Changing an antibody Fv against a phage receiver-domain protein

Target, a cyclic-phosphate processing Receiver domain-containing protein from unclassified Caudoviricetes: MALSDYVLFLDDEREPAESLEHAEVARNYWEFVEIIEELGIPRHVAFDHDIGDDYYNGKKCAEYLAERFYDQPWDAKHFTYSIHSQNPVGAENIRAFLENMKRHFANE
Starting antibody Fv, VH then VL, each chain numbered sequentially: VH: EVQLLESGGGLVQPGGSLRLSCAASGFRFSYLAMSWVRQAPGKGLEWVSAISEIGGKTYYADSVKGRFTISRDNSKNTLYLQMNSLRAEDTAVYYCAKVSVRYAGLRFWGQGTLVTVSS VL: DIVMTQSPDSLAVSLGERATINCKSSQSLFDSKRKKDALAWYQQKPGQPPKLLIYWASNRLSGVPDRFSGSGSGTDFTLTISSLQAEDVAVYYCQQGLTDSSTFGQGTKVEIK

Predicted starting complex, target first:
Amino acid sequence: MALSDYVLFLDDEREPAESLEHAEVARNYWEFVEIIEELGIPRHVAFDHDIGDDYYNGKKCAEYLAERFYDQPWDAKHFTYSIHSQNPVGAENIRAFLENMKRHFANE
Amino acid sequence: EVQLLESGGGLVQPGGSLRLSCAASGFRFSYLAMSWVRQAPGKGLEWVSAISEIGGKTYYADSVKGRFTISRDNSKNTLYLQMNSLRAEDTAVYYCAKVSVRYAGLRFWGQGTLVTVSS
Amino acid sequence: DIVMTQSPDSLAVSLGERATINCKSSQSLFDSKRKKDALAWYQQKPGQPPKLLIYWASNRLSGVPDRFSGSGSGTDFTLTISSLQAEDVAVYYCQQGLTDSSTFGQGTKVEIK
């Protein structure tokens, strides 16, 4: 399935940079889920880790996204992401998770 | 696309019971909160009830507490409203709606089902 | 419980003229986490379910004509239709989205004069 032509910016407080001014913005896990359920998987996600809830954080958003990729034959090869978190452990956890997911779909 | 379709309305006597259903499609039902809103003939909108994603928390308007029960069956993508001890003032079109955290409001609505409570 | 009061109850406006609908809440709708007011506006045309127009007081939902605008903050909010069209004949409702017990205003009927 083709990815939807939009960018999703995940951050509980900051606004996206001008280069991403037309991005959809999710302020928490529940908005992140809601946007993807309504619009489909975006071509790019800009992740933060710390988004105002210790459990429902940026890593949980990445886990939800991976669940969507596993449930349907979405075009994971064209999916890209960036991470703008100032939490280095959180950022690495998101990166490692998503790279492992992408390796899985590359080997199919 | 999101689609919501209510059913189960009809004519019922005061003191009777009815169960409304709302069939949902076009989204992953278990991830999203749902609501019931009613509208008496010629009157305004009245929020009735809401249920959280997964189904862990429920909320009711004071006018229906103790008489109505909202529930969901996530395996069937179906929202329910069990209405007991019905009164004439419960006569209304009942809408199901998808709650939006993003918009702080009710983004998608069904077409409604009419409940008439009359002797 | 947050009481939502609209004014006027009905409004007759000539085609192409401005229609203004007011909504007042019994307490502030400001959401400190989102730094916005949790106020939505709905349009309901005869025989149809309501349709969301404006969210977070001033944001237009995609596909809503730009003649619709929302303004206000705290407890006082306004929906404006800058140039009324025939298809805008409807009842308009405000709704607070701050609490889990969402409540609606009583509605404002807009008609062509």
């Amino acid at each position: 399935m083709a990815l939807s032509d939009y960018v999703l910016f995940l951050d509980d407080e900051r606004e996206p940079a001008e280069s991403l001014e037309h991005a959809e913005v999710a302020r928490n896990y529940w908005e992140f889920v809601e946007i993807i359920e309504e619009l489909g998987i975006p071509r790019h996600v800009a992740f933060d880790h710390d988004i105002g809830d210790d459990y429902y954080n940026g890593k949980k958003c990445a886990e939800y996204l991976a669940e969507r990729f596993y449930d349907q034959p979405w075009d994971a090869k064209h999916f890209t992401y960036s991470i703008h978190s100032q939490n280095p452990v959180g950022a690495e956890n998101i990166r490692a998770f998503l790279e492992n997911m992408k390796r899985h779909f590359a080997n199919e | 696309e999101v689609q919501l379709l209510e059913s189960g309305g009809g004519l019922v006597q005061p003191g009777g019971s009815l169960r409304l259903s709302c069939a949902a499609s076009g989204f992953r039902f278990s991830y999203l909160a749902m609501s019931w809103v009613r509208q008496a003939p010629g009157k305004g909108l009245e929020w009735v009830s809401a249920i959280s994603e997964i189904g862990g928390k429920t909320y009711y308007a004071d006018s229906v507490k103790g008489r109505f029960t909202i529930s969901r069956d996530n395996s069937k993508n179906t929202l329910y409203l069990q209405m007991n001890s019905l009164r004439a003032e419960d006569t209304a079109v009942y809408y199901c709606a998808k709650v939006s955290v993003r918009y702080a409001g009710l983004r998608f609505w069904g077409q409604g089902t009419l409940v008439t409570v009359s002797s | 419980d947050i009481v939502m009061t609209q004014s006027p109850d009905s409004l007759a406006v000539s085609l192409g003229e401005r229609a203004t609908i007011n909504c007042k809440s019994s307490q502030s709708l400001f959401d400190s986490k989102r730094k916005k007011d949790a106020l939505a506006w709905y349009q309901q045309k005869p025989g149809q379910p309501p349709k969301l127009l404006i969210y977070w007081a001033s944001n237009r939902l995609s596909g809503v004509p730009d003649r619709f605008s929302g303004s206000g903050s705290g407890t006082d909010f306004t929906l404006t239709i800058s140039s009324l069209q025939a298809e805008d004949v409807a009842v308009y409702y405000c709704q607070q989205g701050l609490t889990d017990s969402s409540t609606f205003g009583q509605g404002t009927k807009v008609e062509i004069k």

Every structure and every binding outcome described here is computed from models of the antibody and target together; none has been measured.

1. Problem: The starting design serves as the template, meaning the best design so far. What happens when VH F27V in CDR-H1 is combined with VH Y103F in CDR-H3?
Solution: Predicted binding is essentially unchanged, and the template stays. Phe27 only grazes target Glu37, while Val27 rests against it more firmly. Tyr103 has a glancing contact with Glu38 that Phe103 does not keep. Elsewhere, VH Lys98 gains a salt bridge with Glu34 and VH Leu32 loses its packing there. Since neither original side chain has much contact to lose, a level result is plausible.

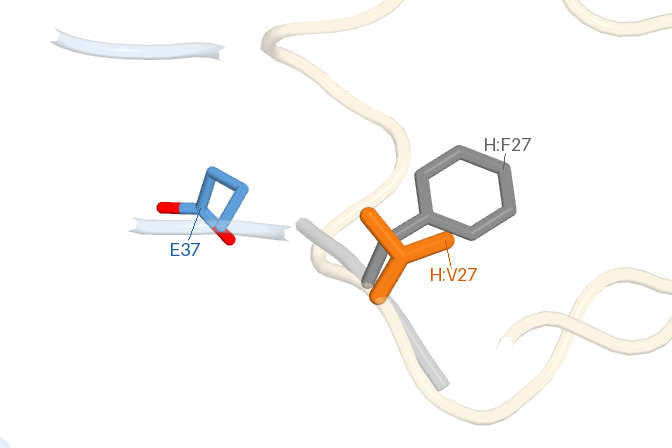
Close-up of VH F27V near target Glu37, with the old side chain in gray, the new one in orange and the target residue in blue. These views use one predicted model apiece and draw its polar contacts as dashes; some don't hold up in repeat predictions, and the text doesn't count them.

2. Problem: VH L32T in CDR-H1 is paired with VL R34Y in CDR-L1. How does the template respond to these two mutations?
Solution: The pair is predicted to weaken binding, so the template is kept. In the template, Leu32 lies against target Glu34, and VL Arg34 forms a salt bridge with Glu31. Neither replacement is placed reliably in the model, so their new contacts cannot be read. One likely factor is charge: tyrosine cannot replace arginine's salt bridge to an acidic residue. The share due to L32T remains unknown.

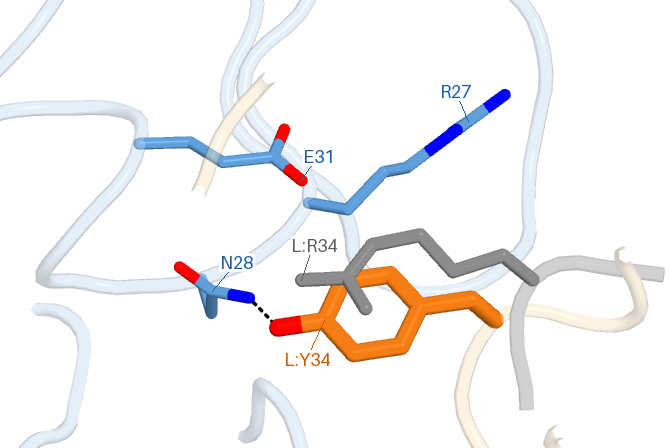
Close-up of VL R34Y with target Arg27, Asn28 and Glu31.

3. Problem: Two neighbors in CDR-H1 change together, VH G26K and VH R28G. One adds a positive charge and the other removes one. Does the exchange balance out?
Solution: The modelled interaction gets weaker, and the template does not change. Gly26 merely brushes target Glu37. Arg28 does far more: it forms salt bridges with Glu67 and Asp71, lies against Glu37 and Arg68, and makes a backbone hydrogen bond to Glu37, despite sitting near the like charge of Arg68. The variant positions are uncertain. Probably, a lysine at 26 does not make up for glycine having no side chain at 28.

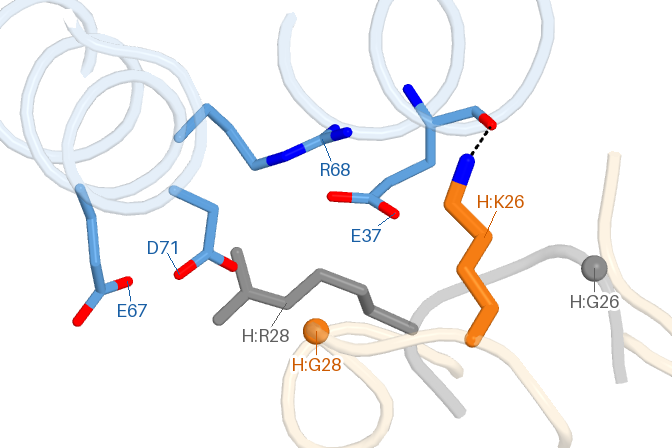
Close-up of VH R28G and G26K with target Glu37, Glu67, Arg68 and Asp71.

4. Problem: Can a pair of tyrosines serve in CDR-H1, through VH F27Y/R28Y?
Solution: This trial is inferior to the template by the score, so the template carries on. Phe27 has only slight contact with target Glu37, whereas Arg28 has the salt bridges to Glu67 and Asp71 and the packing on Glu37 and Arg68. Tyrosine at 28 has no positive charge with which to renew those salt bridges, a possible reason for the loss. The model gives no dependable position for either tyrosine, and the two effects cannot be separated.

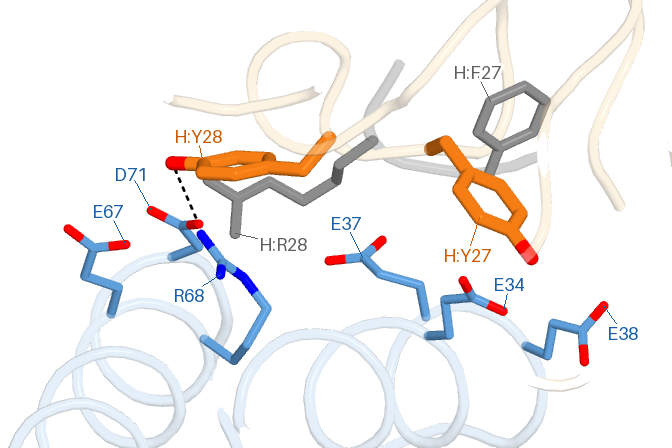
Close-up of VH R28Y and F27Y with target Glu34, Glu37, Glu38, Glu67, Arg68 and Asp71.

5. Problem: In CDR-H3, VH K98Y/R102L removes two positive charges at once. Can an aromatic and an aliphatic side chain take their place?
Solution: Predicted binding is weaker, and the template remains as it was. Lys98 forms a salt bridge with target Glu38. Arg102 forms one with Glu24, rests against Ile35 and makes a backbone hydrogen bond to Glu34. The variant's contacts are too uncertain to interpret. The simplest inference is that losing positive charge beside acidic residues is costly, though this pair does not show which loss matters more.

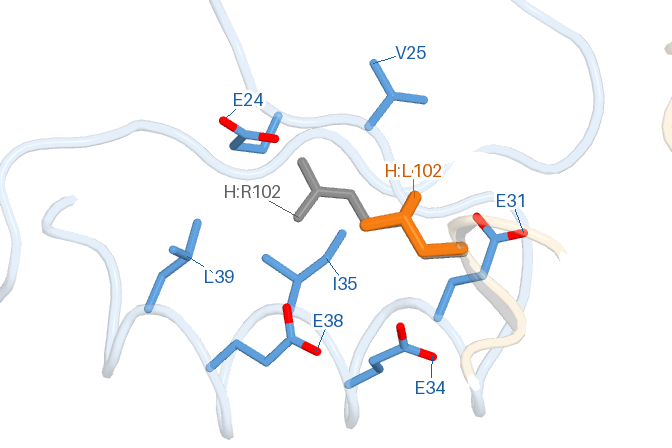
Close-up of VH R102L, the variant laid onto the earlier design's pose, with target Glu24, Val25, Glu31, Glu34, Ile35, Glu38 and Leu39.

6. Problem: VH K98Y returns, now with VH R107H, also in CDR-H3. Does the new partner make a difference?
Solution: The pair comes out level with the template in predicted binding, and the template is retained. Tyr98 gives up the salt bridge to target Glu38 but hydrogen-bonds to that residue and packs against both Glu34 and Glu38. His107 also hydrogen-bonds to Glu38, which Arg107 only skims. These polar contacts may offset the lost charge. Because K98Y is tolerated here, suspicion in the previous trial shifts toward R102L, without proving it.

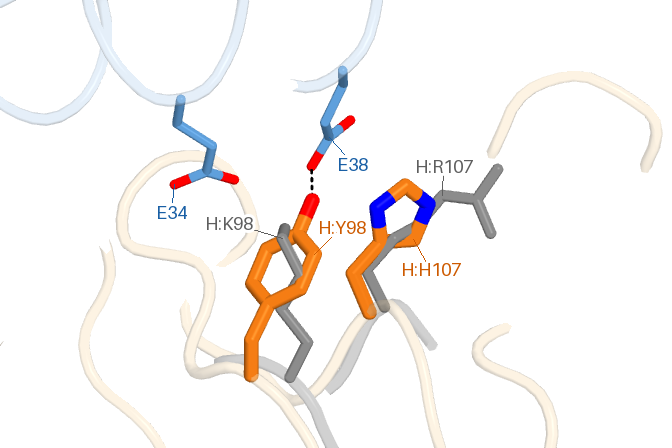
Close-up of VH K98Y and R107H with target Glu34 and Glu38.

7. Problem: VH Y31V in CDR-H1 trims away an aromatic ring, while VL R34H in CDR-L1 swaps one basic residue for another type of ring. What is the combined effect?
Solution: There is no real change in predicted binding, and the template holds its place. Tyr31 packs on target Val33 and Tyr64 and hydrogen-bonds to Glu67; Val31 keeps only a light touch on Val33. VL His34 replaces a salt bridge to Glu31 with a hydrogen bond and packing on Glu31 and Arg27. VH Lys98 also gains a salt bridge with Glu34. These new contacts may compensate for the smaller side chain at 31.

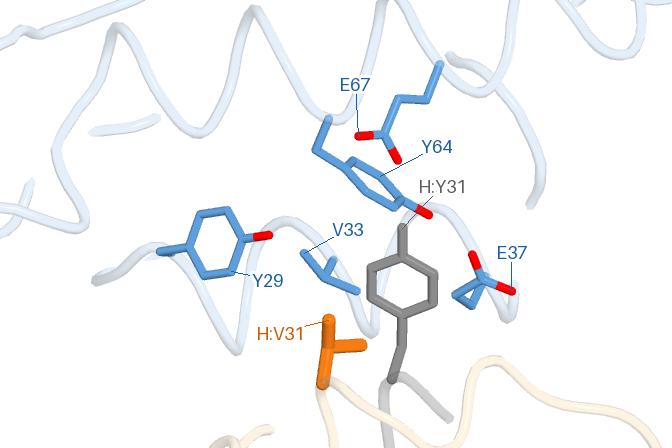
Close-up of VH Y31V with target Tyr29, Val33, Glu37, Tyr64 and Glu67.

8. Problem: VH R28Y is tried again, this time beside VH Y31N in the same CDR-H1 loop. Does it behave as it did with F27Y?
Solution: It does not: this pair matches the template in predicted binding, though it does not replace it. Tyr28 loses the salt bridges but packs on target Val33 and Glu37. Asn31 exchanges the tyrosine's contacts for a backbone hydrogen bond to Trp30. VH Tyr103 now packs on and hydrogen-bonds to Glu38, while Leu32 loses its contact with Glu34 and Glu53 its hydrogen bond to Trp30. Gains and losses seem to balance, so R28Y is not harmful in every setting.

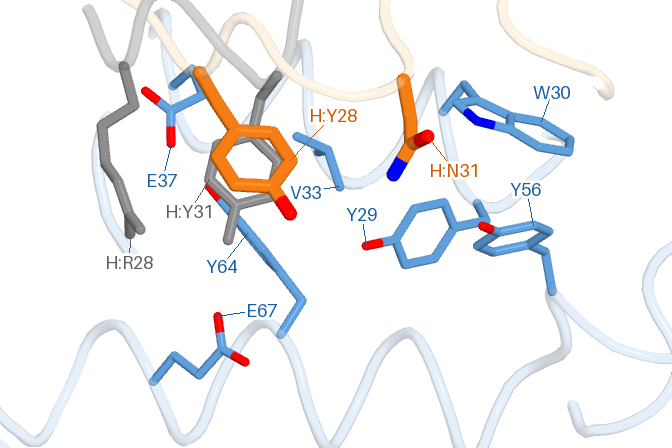
Close-up of VH R28Y and Y31N with target Tyr29, Trp30, Val33, Glu37, Tyr56, Tyr64 and Glu67.

9. Problem: CDR-H3 is pared down by VH S100G/F108V. Can it spare a hydroxyl and an aromatic ring?
Solution: The pair is predicted to impair binding, and the template is unchanged. Ser100 hydrogen-bonds to target Glu34, and Phe108 packs against Glu38. Glycine has no side chain with which to repeat the first contact, and valine offers less surface for the second. That loss of side chain is a reasonable explanation, but the variant's placement is doubtful and the trial does not divide the blame.

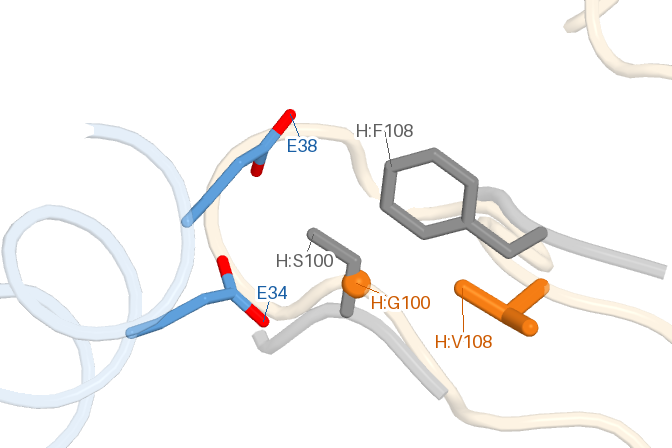
Close-up of VH S100G and F108V with target Glu34 and Glu38.

10. Problem: VH Y103R puts a positive charge into CDR-H3, while VL R34H takes one from CDR-L1. Where does the balance fall?
Solution: Predicted binding is stronger, and this design becomes the new template. Tyr103 only skims target Glu38, but Arg103 forms salt bridges with Glu34 and Glu38. VL His34 stays on Glu31 through packing and a hydrogen bond, and also packs on Arg27. VH Val101 and Arg102 gain packing on Glu34, and VL Lys33 gains a backbone hydrogen bond to Arg27. Against this, VH Arg28 loses its salt bridge with Glu67 and its backbone bond to Glu37. Arginine's charge suits this acidic patch. R34H was in a level pair earlier, which points toward Y103R without settling the matter.

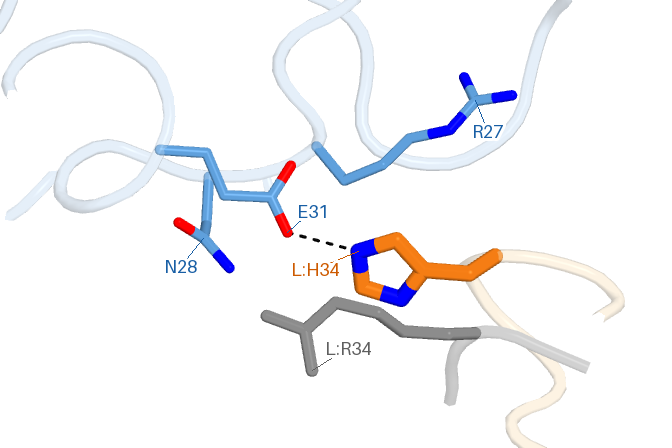
Close-up of VL R34H with target Arg27, Asn28 and Glu31.

11. Problem: The new template now takes VH L32I in CDR-H1, a change of shape within the same chemistry, and VH R107Q in CDR-H3, which removes a charge. Do such modest mutations register?
Solution: They do: the pair is predicted to improve binding, and it is carried forward as the template. The contacts do not explain why. Leu32 packs on target Glu34, yet Ile32 has no lasting contact with the target. Position 107 has none either before or after the change. The benefit may arise away from the direct contacts, and it cannot be assigned to either mutation.

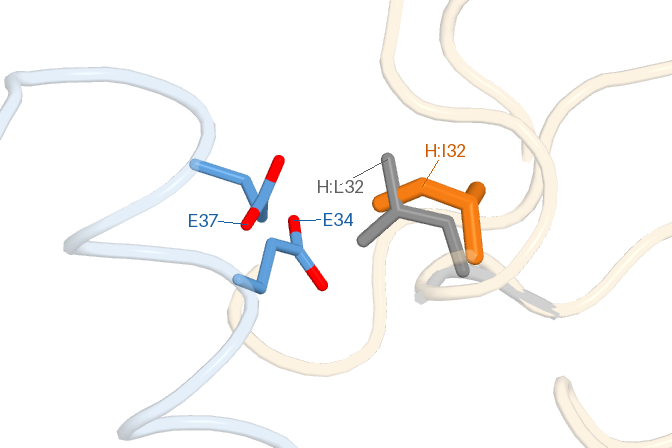
Close-up of VH L32I with target Glu34 and Glu37.

12. Problem: VH Y31R in CDR-H1 and VH S100Y in CDR-H3 both introduce larger or more charged side chains. Is there room for them?
Solution: The modelled interaction gets much weaker, and the template stays in place. Tyr31 packs on target Val33, Glu37 and Tyr64 and hydrogen-bonds to Glu67, while the small Ser100 hydrogen-bonds to Glu34. Neither new residue has a trustworthy position. Tyrosine is far bulkier than serine, so crowding at 100 is a fair suspicion, but Y31R could contribute just as well.

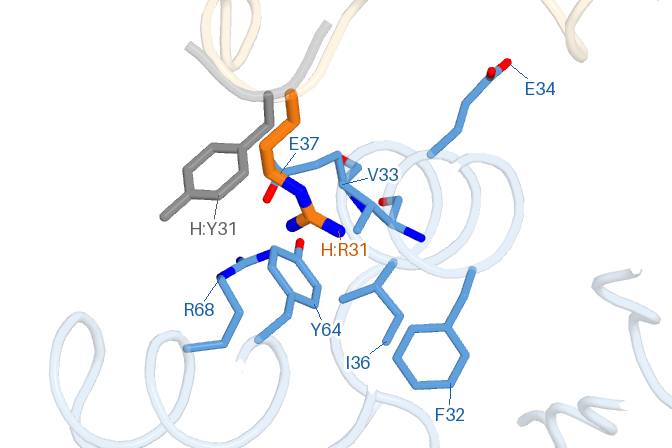
Close-up of VH Y31R, the variant laid onto the earlier design's pose, with target Phe32, Val33, Glu34, Ile36, Glu37, Tyr64 and Arg68.

13. Problem: VH R28K keeps the positive charge in CDR-H1, while VH S100G strips the side chain from position 100 in CDR-H3. Is conserving the charge enough?
Solution: It is not; predicted binding falls by a large margin, and the template is kept. Arg28 here forms salt bridges with target Glu37 and Asp71 and packs on Glu37 and Arg68. Ser100 hydrogen-bonds to Glu34. The replacements cannot be located with confidence. As lysine retains the charge, the missing serine side chain is a natural suspect, and S100G was also in an earlier losing pair. Even so, neither trial tests it alone.

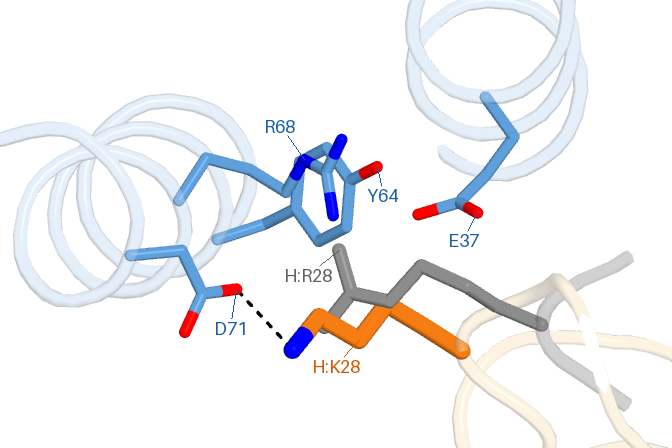
Close-up of VH R28K with target Glu37, Tyr64, Arg68 and Asp71.

14. Problem: VH Y31S in CDR-H1 and VH V101T in CDR-H3 both make the surface more polar. How does the target receive that?
Solution: This design is far inferior to the template by the score and is not carried forward. Ser31 keeps only faint contact with target Trp30 and Val33, losing tyrosine's packing and its hydrogen bond to Glu67. Val101 packs on Trp30, Glu31 and Glu34; Thr101 keeps Glu31 and the backbone hydrogen bond to Glu34, but not Trp30. VH Arg102 gains packing on Glu31, while Arg28 loses its contact with Arg68 and its salt bridge to Asp71. Less nonpolar contact with Trp30 may be part of the cause.

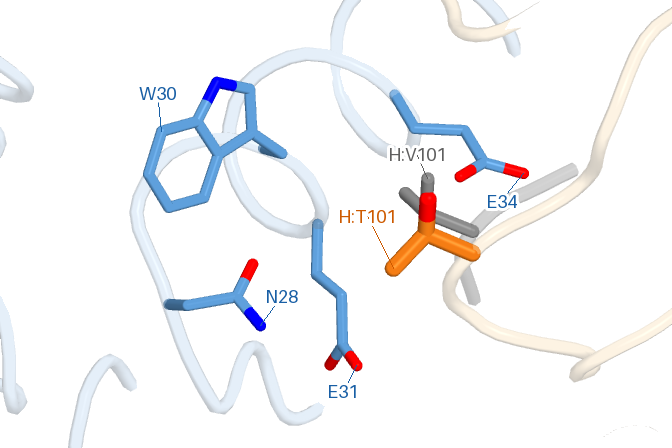
Close-up of VH V101T with target Asn28, Trp30, Glu31 and Glu34.

15. Problem: VH Y31N comes back, now with VH V101M. Does a larger nonpolar residue at 101 fare well?
Solution: The pair is predicted to weaken binding, so the template survives. Asn31 just reaches target Tyr29 and Trp30, without tyrosine's broader contacts. Met101 preserves the backbone hydrogen bond to Glu34 but not valine's packing on Trp30, Glu31 and Glu34. Methionine is nonpolar too, so polarity alone cannot account for position 101; the lost packing, shared with V101T at Trp30, is the likelier thread.

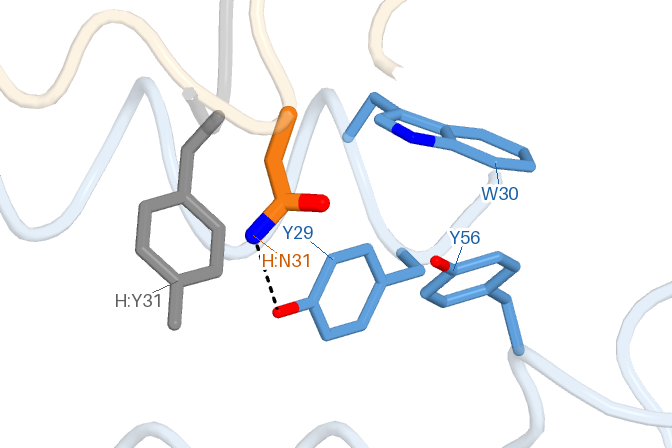
Close-up of VH Y31N, the old binder laid onto the new pose, with target Tyr29, Trp30 and Tyr56.

16. Problem: VH E53Q neutralizes an acid in CDR-H2, and VH R103Y restores the original tyrosine in CDR-H3. What is the net result?
Solution: Predicted binding holds steady, and the template is not replaced. Gln53 packs on target Trp30, where Glu53 has a hydrogen bond. Tyr103 hydrogen-bonds to Glu38 in place of arginine's salt bridges with Glu34 and Glu38, and VH Tyr31 loses packing on Glu37. The retained polar contact with Glu38 may soften the loss of charge, or E53Q may compensate for it; the pair cannot say which.

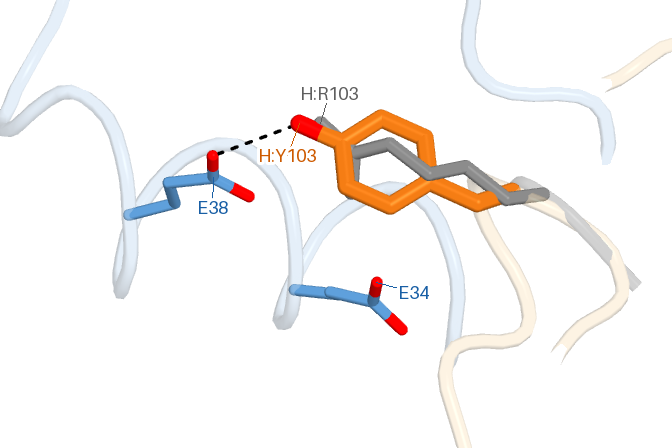
Close-up of VH R103Y with target Glu34 and Glu38.

17. Problem: VH E53Q is now joined by VH I54E, so an acid leaves one position of CDR-H2 and appears at the next. Does moving it matter?
Solution: The pair is predicted to strengthen binding, and it becomes the template. Gln53 again packs on target Trp30 instead of hydrogen-bonding to it. Ile54 only touches the edge of Tyr56, and Glu54 does little more, reaching Trp30 and Tyr56 lightly. VH Tyr31 moves its packing from Glu37 to Trp30. Better cover of that aromatic residue may help, but the contacts do not reveal how the two mutations share the gain.

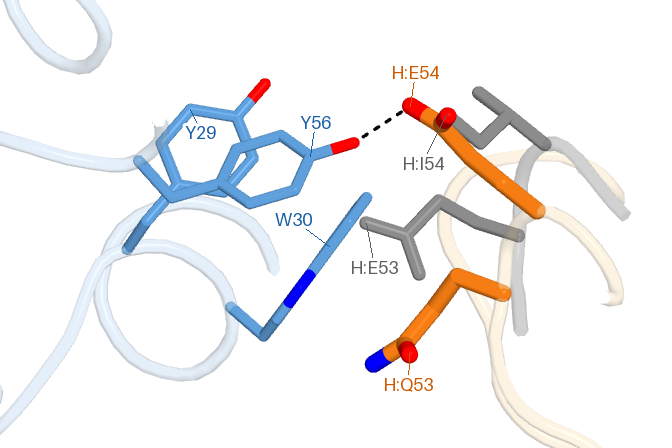
Close-up of VH E53Q and I54E with target Tyr29, Trp30 and Tyr56.

The best design of the series is this last template, carrying VH L32I/E53Q/I54E/Y103R/R107Q and VL R34H. Its predicted binding is far stronger than that of the starting design.

Final antibody Fv, VH then VL: VH: EVQLLESGGGLVQPGGSLRLSCAASGFRFSYIAMSWVRQAPGKGLEWVSAISQEGGKTYYADSVKGRFTISRDNSKNTLYLQMNSLRAEDTAVYYCAKVSVRRAGLQFWGQGTLVTVSS VL: DIVMTQSPDSLAVSLGERATINCKSSQSLFDSKHKKDALAWYQQKPGQPPKLLIYWASNRLSGVPDRFSGSGSGTDFTLTISSLQAEDVAVYYCQQGLTDSSTFGQGTKVEIK

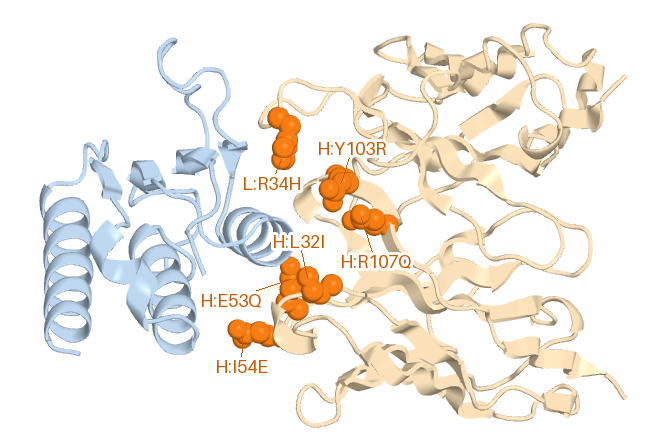
The whole final complex, with the target in pale blue, the binder in pale orange and the side chains that differ from the start as orange spheres.

What this target wants from a binder

The predictions favor positive side chains facing the target's acidic surface. In the final model, VH Arg102 reaches Glu24 and Glu38, Arg103 reaches Glu34 and Glu38, Arg28 reaches Glu37 and Asp71, and VL Lys35, never mutated here, reaches Glu15. Support varies. Arg102 was replaced only once, in a losing pair. Arg103 entered with a gain, yet tyrosine later held level beside E53Q. Arg28 is the safer choice, although tyrosine was tolerated once.

Between these charges, VH Val101 should stay: threonine and methionine both lost its packing on Trp30, each in a losing pair with a change at Tyr31. Tyr31 is best kept aromatic in the later templates, though valine and asparagine held level in the first. At VH 100, a small polar serine is favored; glycine and tyrosine appeared only in losing pairs, always with a partner. Gln53 suits the surface of Trp30, and VL His34 suits Glu31 and Arg27, but their separate contributions are unknown.

What to avoid, then, is stripping charge from VH 28 or 102, emptying or crowding VH 100, and giving up the packing of VH 101. The gains that came with L32I/R107Q and with I54E are a reminder that positions with little direct contact can still matter, for reasons these models do not show.